# Side-chain replacements in a minibinder against a bacterial four helix bundle protein

The surface covered by the binder was a mostly helical face of a bacterial four helix bundle protein, where aromatic and aliphatic side chains lay among charged ones. The 66-residue minibinder met it with helices 1 and 3.

Target sequence: MFKFENLKVWQKSLDFIDLIYSLTKNFPKEETFGLTSQTRRASVSVALNIAEGSGKTTNKEFRKFLHDSLGSLRESVTLLIICKRQILISNEQFLKAYAMAEEISKMIYKLGLKIID

Starting binder: STRSSLRKLARFAVKFLREVHGLSEEEARRRVEEIIRSSKDDEEALDALNDLIRELLREKRRQRAS

The predicted pose of the binder on its target:
């Protein structure tokens, strides 16, 4: 079992990925290499950056990857805004995903404060 | 870049194939290389590896919960 598996934020990021896959499941075929692909890849990147950072030997490096994870999370939110504007997801679906992203963002921030060198 | 992202996803795919399916490093690398080789382009390879990683993470979570 890797160290990052015990991080609550990493577990929550898996929930976010599942939500994104659920929301994009029935997007039109023309979005397969567009919004479906981009949103899914951004969401998986959130979890992978947390995992990679937790394996680093210094807390400075860990915080760098936490910042990268926040970048992927912001990208996910931007893509979700686009999906909502394209009427690919409902406002209710958007608000649910946005709230989860906000929760993850706060958890990443708190984790960064705890890993002081 | 697309190439940098592909290398990162390939590394994680190998890691999780070993952890979840018990593959040797050689077998996991061969499986990932086959996915990349069978893909039309780098974008399709990225999507295929991304989906594989997502499924491995879901499977790993189920194993931990049982």
């Amino acid at each position: 079992m890797f160290k990052f598996e015990n991080l609550k934020v990493w577990q929550k990021s898996l929930d976010f990925i599942d939500l994104i896959y659920s929301l994009t499941k029935n997007f039109p075929k023309e979005e397969t290499f567009g919004l479906t692909s981009q949103t899914r890849r951004a969401s998986v990147s959130v979890a992978l950056n947390i995992a990679e950072g937790s394996g680093k030997t210094t807390n400075k490096e860990f915080r760098k990857f936490l910042h990268d994870s926040l970048g992927s999370l912001r990208e996910s939110v931007t893509l979700l805004i686009i999906c909502k504007r394209q009427i690919l997801i409902s406002n209710e679906q958007f608000l649910k995903a946005y709230a989860m992203a906000e929760e993850i963002s706060k958890m990443i921030y708190k984790l960064g404060l705890k890993i002081i060198d | 870049s697309t190439r940098s992202s592909l290398r990162k996803l390939a590394r994680f795919a190998v890691k999780f194939l070993r952890e979840v399916h018990g593959l040797s490093e050689e077998e996991a690398r061969r499986r990932v290389e086959e996915i990349i080789r069978s893909s039309k382009d780098d974008e399709e390879a990225l999507d295929a590896l991304n989906d594989l990683i997502r499924e491995l993470l879901r499977e790993k979570r189920r194993q931990r919960a049982s």

All structures and outcomes here were computed, not measured. Each variant was made from the best design so far, called the template, and compared with it. Replacements always refer to the binder.

## 1. R54N and L57K

Following R54N and L57K, the binder was predicted to bind far less tightly, and no reliable pose emerged. In helix 3 of the template, Arg54 had paired with target Asp18 and leaned on Tyr21, while Leu57 lay against target Trp10 and Leu14. A shorter side chain at 54 or a charge in that nonpolar patch could have been responsible.

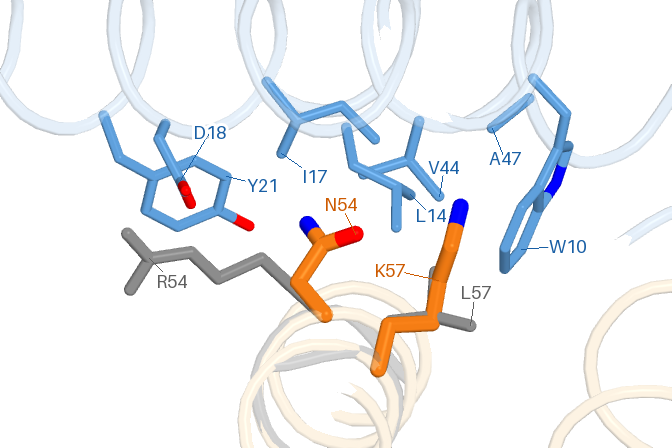
L57K and R54N, laid onto the template's pose near target Trp10, Leu14, Asp18 and Tyr21, with old side chains gray, new ones orange and target residues blue. These views use one predicted model apiece and draw its polar contacts as dashes; the text goes by what most predictions agree on, which may be fewer bonds.

## 2. N50S and R58Y

With N50S and R58Y in place, predicted binding was much worse, and the complex could not be modelled with confidence. Asn50 had hydrogen-bonded to target Tyr21 and rested on Arg41 and Val44; Arg58 had formed a salt bridge with target Asp18. The effects of these helix 3 replacements could not be separated.

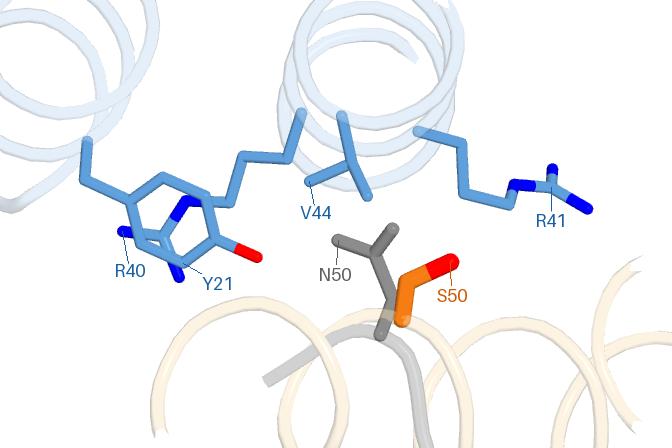
N50S beside target Tyr21, Arg40, Arg41 and Val44.

## 3. E43Q

Against the template, E43Q roughly tied on predicted affinity and was not kept. Glu43, in helix 3, had paired with target Arg41, whereas neutral Gln43 only grazed target Phe33, Ser37 and Arg41. That salt bridge appeared dispensable.

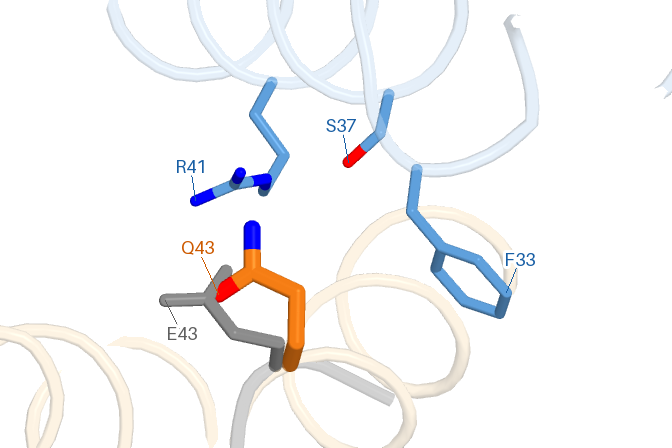
E43Q near target Phe33, Ser37 and Arg41.

## 4. R54Y

Under R54Y, computed affinity moved upward, and the variant became the template. Tyr54 exchanged arginine's salt bridge with target Asp18 for a hydrogen bond, stayed against Tyr21 and added packing on Ile17 and Asp18. Binder Arg61 picked up a salt bridge to Asp18 as Arg58 lost its own. A ring tipped with a hydroxyl probably suited this partly nonpolar, partly acidic spot.

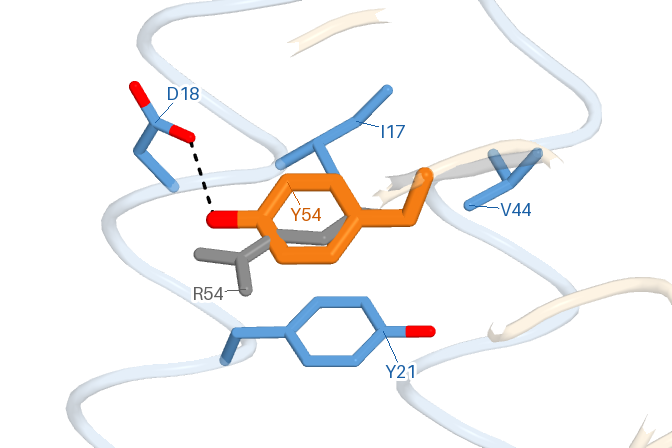
R54Y among target Ile17, Asp18, Tyr21 and Val44.

## 5. S4A, E43Q and R64L

Following S4A, E43Q and R64L, the binder was expected to bind more tightly, and all three were carried forward. Position 4, in helix 1, made no lasting contact either way. Gln43 gave up the pairing with target Arg41, settled on Phe33 and hydrogen-bonded to Ser37. Near the end of helix 3, Leu64 traded arginine's salt bridge with target Glu5 for contact with Trp10. Binder Lys8, Lys15 and Arg61 lost contacts with target Asn49, Phe2 and Asp18, respectively. Covering Trp10 may have helped, but that replacement was not tested alone.

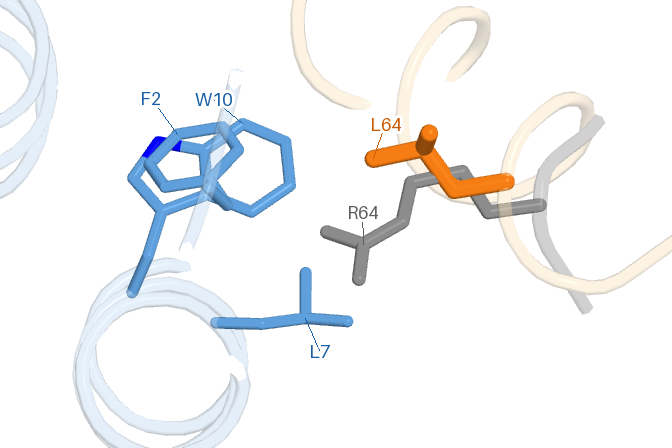
R64L near target Phe2, Leu7 and Trp10, with the old binder laid onto the new pose.

## 6. F12Q

With F12Q in place, the binder was predicted to bind worse. Phe12, in helix 1, had lain across target Leu48 and Glu52; Gln12 offered only a hydrogen bond to Glu52. Binder Lys15 also came close to the like charge of target Lys56. The polar contact apparently could not replace the ring's packing.

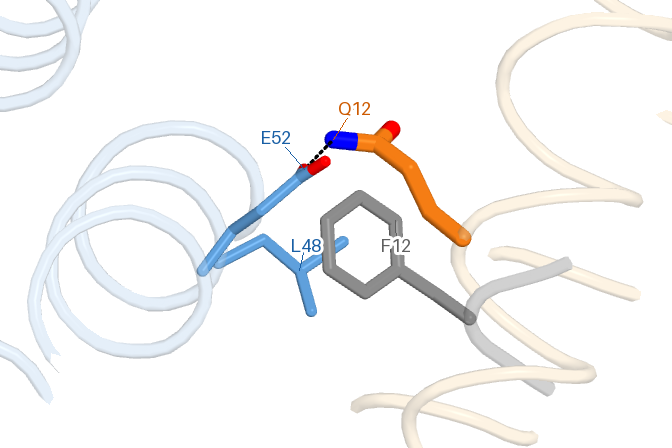
F12Q beside target Leu48 and Glu52.

## 7. F16M

Against the template, F16M lost on computed affinity. Phe16, in helix 1, had merely brushed target Leu48 and Ala51, and Met16 held no steady contact. So small a change in contacts did not readily explain the result.

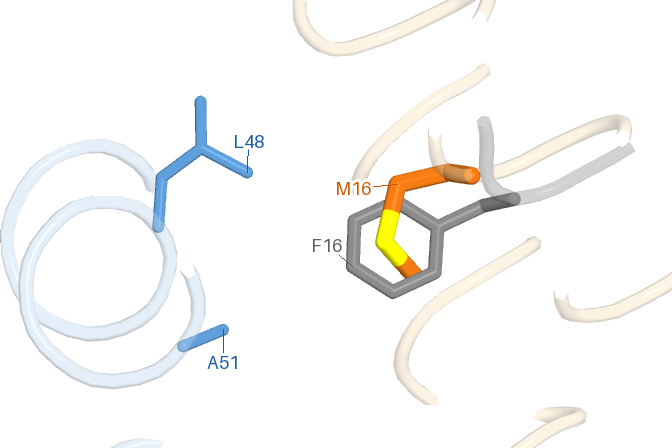
F16M near target Leu48 and Ala51.

## 8. N50T and K60R

Under N50T and K60R, predicted affinity moved downward. Thr50 stayed against target Arg41 and Val44 but lacked asparagine's hydrogen bond to Tyr21. Further along helix 3, Lys60 had rested on target Trp10, whereas Arg60 formed a salt bridge with Glu5 instead. This variant could not distinguish the two effects.

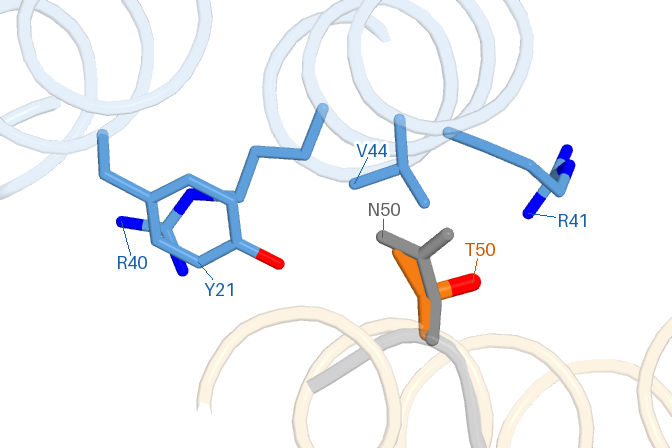
N50T beside target Tyr21, Arg40, Arg41 and Val44.

## 9. I53L and R58K

Following I53L and R58K, the binder was modelled as binding more tightly, and it became the template. Both replacements lay in helix 3. Leu53 met target Leu48 as isoleucine had, and Lys58 skimmed target Leu14 and Asp18, where arginine had skimmed Asp18. These similar contacts left the gain unexplained, though leucine's greater preference for helices may have contributed.

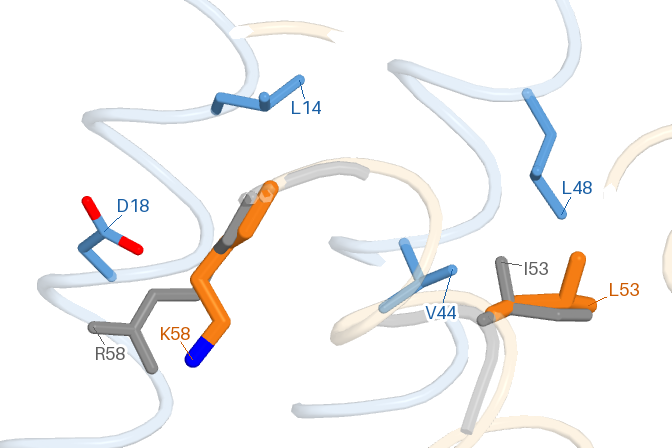
I53L and R58K near target Leu14, Asp18, Val44 and Leu48.

## 10. L46M, D47Y and Y54F

With L46M, D47Y and Y54F in helix 3, predicted binding was worse. Met46 had less contact with target Arg41 than leucine did. Tyr47 lay against target Thr32, Phe33 and Ser37 and hydrogen-bonded to Arg40, but lost aspartate's salt bridge with Arg41 and hydrogen bond to Ser37. Phe54 kept the ring packing without the hydrogen bond to target Asp18. Any of these losses could have outweighed the new contacts.

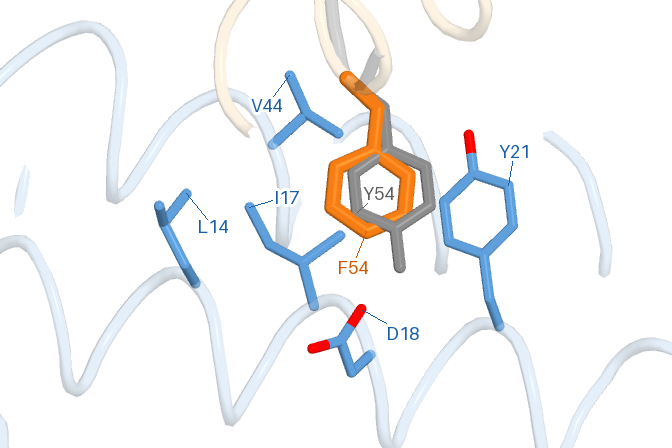
Y54F among target Leu14, Ile17, Asp18, Tyr21 and Val44.

## 11. F16W, N50D and L57E

Against the template, the F16W, N50D and L57E variant lost heavily on predicted affinity and gave no trustworthy pose. Phe16 had contacted target Leu48, Asn50 had bonded to target Tyr21, and Leu57 had nestled among target Trp10, Leu14 and Leu48. Burying a carboxylate among nonpolar groups is usually costly, making Glu57 a plausible but unproven cause.

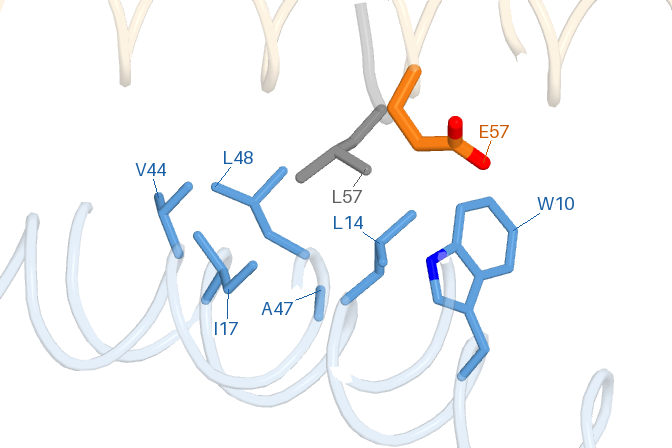
L57E, laid onto the template's pose near target Trp10, Leu14 and Leu48.

## 12. F12K and N50T

Under F12K and N50T, computed affinity fell. Lys12 formed a salt bridge with target Glu52 and a hydrogen bond to Asn49, but abandoned Leu48, as did binder Leu57. Thr50 rested on target Arg40, Arg41 and Val44 without bonding to Tyr21. Uncovering Leu48 may have cost more than the new polar contacts returned.

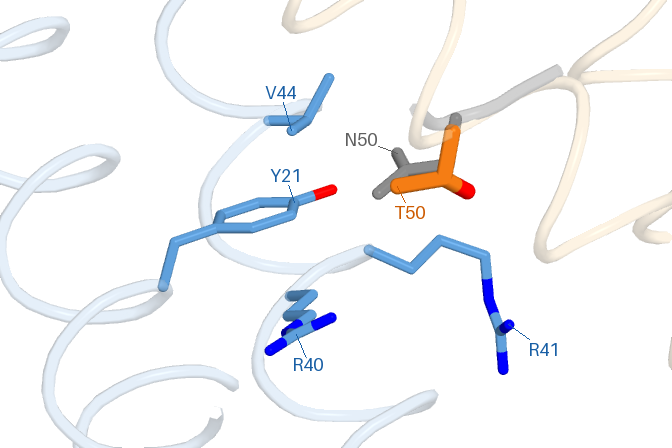
N50T beside target Tyr21, Arg40, Arg41 and Val44.

## 13. F12L, L57I and K60N

Following F12L, L57I and K60N, the binder was expected to bind far less tightly, and its placement was uncertain. In the template, Phe12 and Leu57 had shared target Leu48, while Leu57 and Lys60 had shared target Trp10. Positions 12 and 57 stayed hydrophobic, so side-chain size and shape may have mattered, although the loss could not be assigned to one replacement.

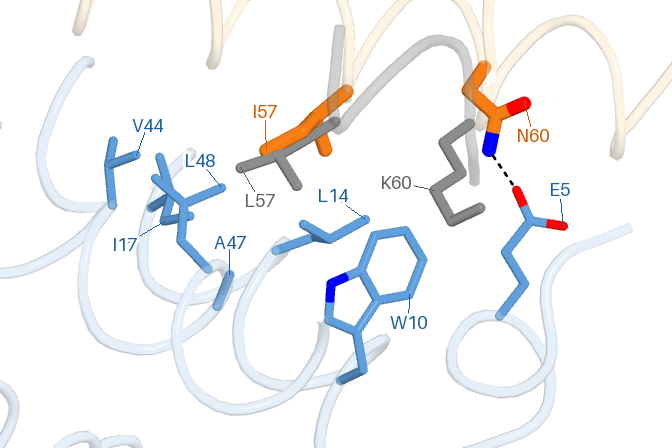
L57I and K60N near target Glu5, Trp10, Leu14 and Leu48.

## 14. F16M and L46A

With F16M and L46A in place, predicted binding was about the same, and the template stood. Met16 made fainter contact with target Leu48 than phenylalanine had, Ala46 still reached target Arg41, and binder Leu57 added contact with target Ala47. Since F16M alone had fared worse on an earlier template, its cost seemed to depend on context.

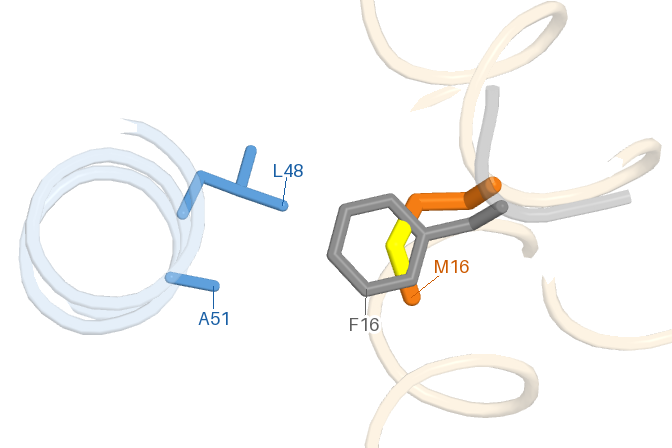
F16M near target Leu48 and Ala51.

## 15. S5I and N50T

Against the template, the S5I and N50T variant was about level on computed affinity and was not kept. Ile5, in helix 1, grazed target Arg41, where serine had made no stable contact. Thr50 again added target Arg40 and lost the bond to Tyr21, while binder Leu46 and Asp47 lost their packing and salt bridge with Arg41. Those interactions seemed expendable in this combination.

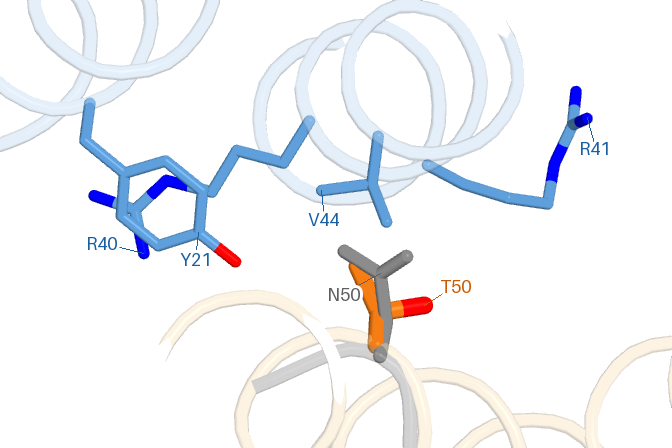
N50T beside target Tyr21, Arg40, Arg41 and Val44.

## 16. K60R

Under K60R alone, predicted affinity dropped. Arg60 left target Trp10 to lie against Phe2 and form a salt bridge with Glu5, and binder Arg61 also lost contact with Trp10. Covering the tryptophan was probably worth more than the new ion pair. This replacement might also account for the loss in variant 8.

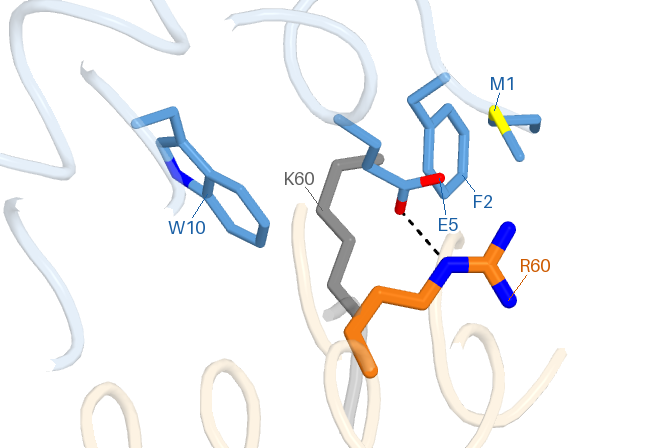
K60R near target Met1, Phe2, Glu5 and Trp10.

## 17. F12K

Following F12K alone, the binder was predicted to bind less tightly. Lys12 paired with target Glu52 but lost the ring's contact with Leu48, and binder Arg61 regained a salt bridge with target Asp18. As with glutamine, engaging Glu52 apparently did not repay the lost packing, so variant 12 need not have owed its decline to N50T.

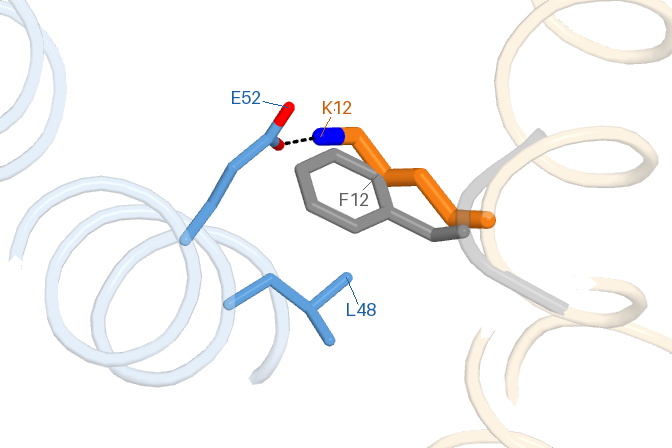
F12K beside target Leu48 and Glu52.

## 18. F12V, L53Q and R61D

With F12V, L53Q and R61D in place, modelled binding was far worse. Val12 scarcely reached target Leu48 and Glu52, and Gln53 set a polar side chain against Leu48. In helix 3, Arg61 had lain on target Trp10 and Leu14, hydrogen-bonded to the Gln11 backbone and paired with Asp15; Asp61 kept only Leu14. Poorer nonpolar cover and a reversed charge near acidic residues could both have contributed.

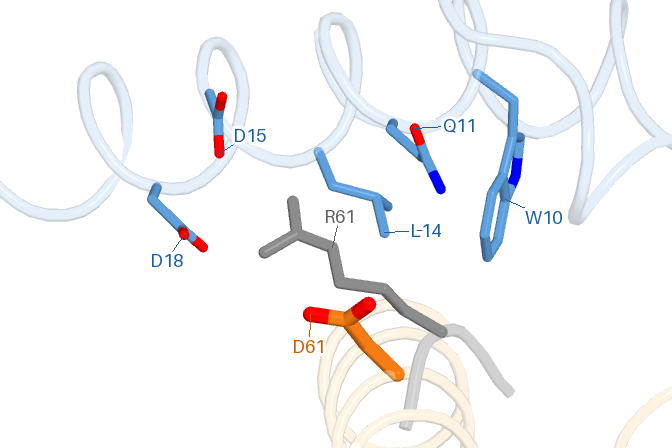
R61D near target Trp10, Gln11, Leu14, Asp15 and Asp18.

## 19. L46Y and N50R

Against the template, the L46Y and N50R variant lost on predicted affinity. Tyr46 rested on target Arg41 as leucine had. Arg50 kept the hydrogen bond to target Tyr21 and added one to the Ser37 backbone, but brought its positive charge close to Arg40. Repulsion was a plausible cause, though the bulkier Tyr46 could not be excluded.

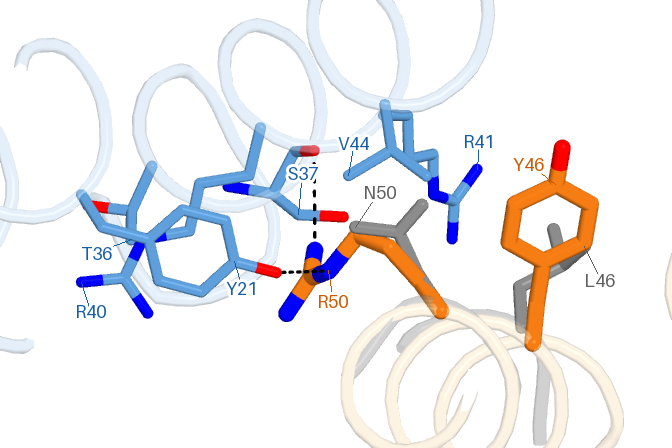
N50R and L46Y near target Tyr21, Ser37, Arg40 and Arg41.

## The final design and what the target wanted

Variant 9 was the best overall, carrying S4A, E43Q, I53L, R54Y, R58K and R64L. It was predicted to bind far better than the starting binder, with a confidently modelled interface.

Final binder: STRASLRKLARFAVKFLREVHGLSEEEARRRVEEIIRSSKDDQEALDALNDLLYELLKEKRRQLAS

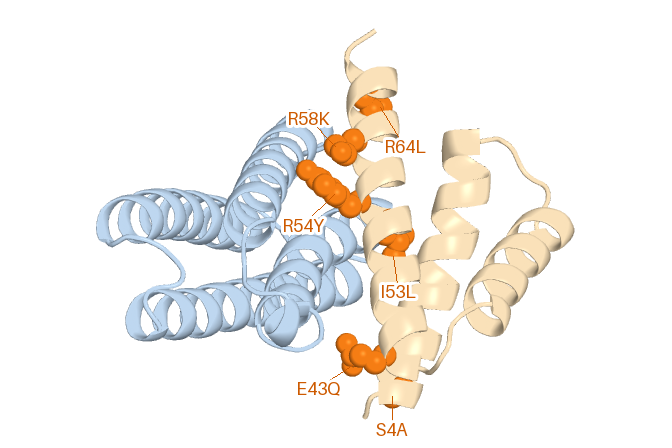
The final complex, with the target pale blue, the binder pale orange and side chains that differ from the start as orange spheres.

The predictions favored nonpolar cover over target Trp10, Leu14 and Leu48. Binder Phe12, Phe16, Leu53 and Leu57 covered Leu48, while Leu57, Leu64 and the long side chains of Lys60 and Arg61 covered Trp10. Polar groups appeared best placed where they accompanied packing: binder Tyr54 at target Ile17, Asp18 and Tyr21, and binder Arg61 at target Gln11 and Asp15.

Around target Phe33, Ser37 and Arg41, the favored design used binder Gln43, Leu46 and Asp47, with Asn50 and Asp51 bonding to target Tyr21. Positions 43, 46 and 50 showed some tolerance, the latter two only in combined variants.

The predictions argued most directly against glutamine or lysine at 12 and arginine at 60, which exchanged packing for polar contacts. On the weaker evidence of combined replacements, they also disfavored replacing Leu57, especially with a charged residue, an acid at 61, and a positive charge at 50 beside target Arg40.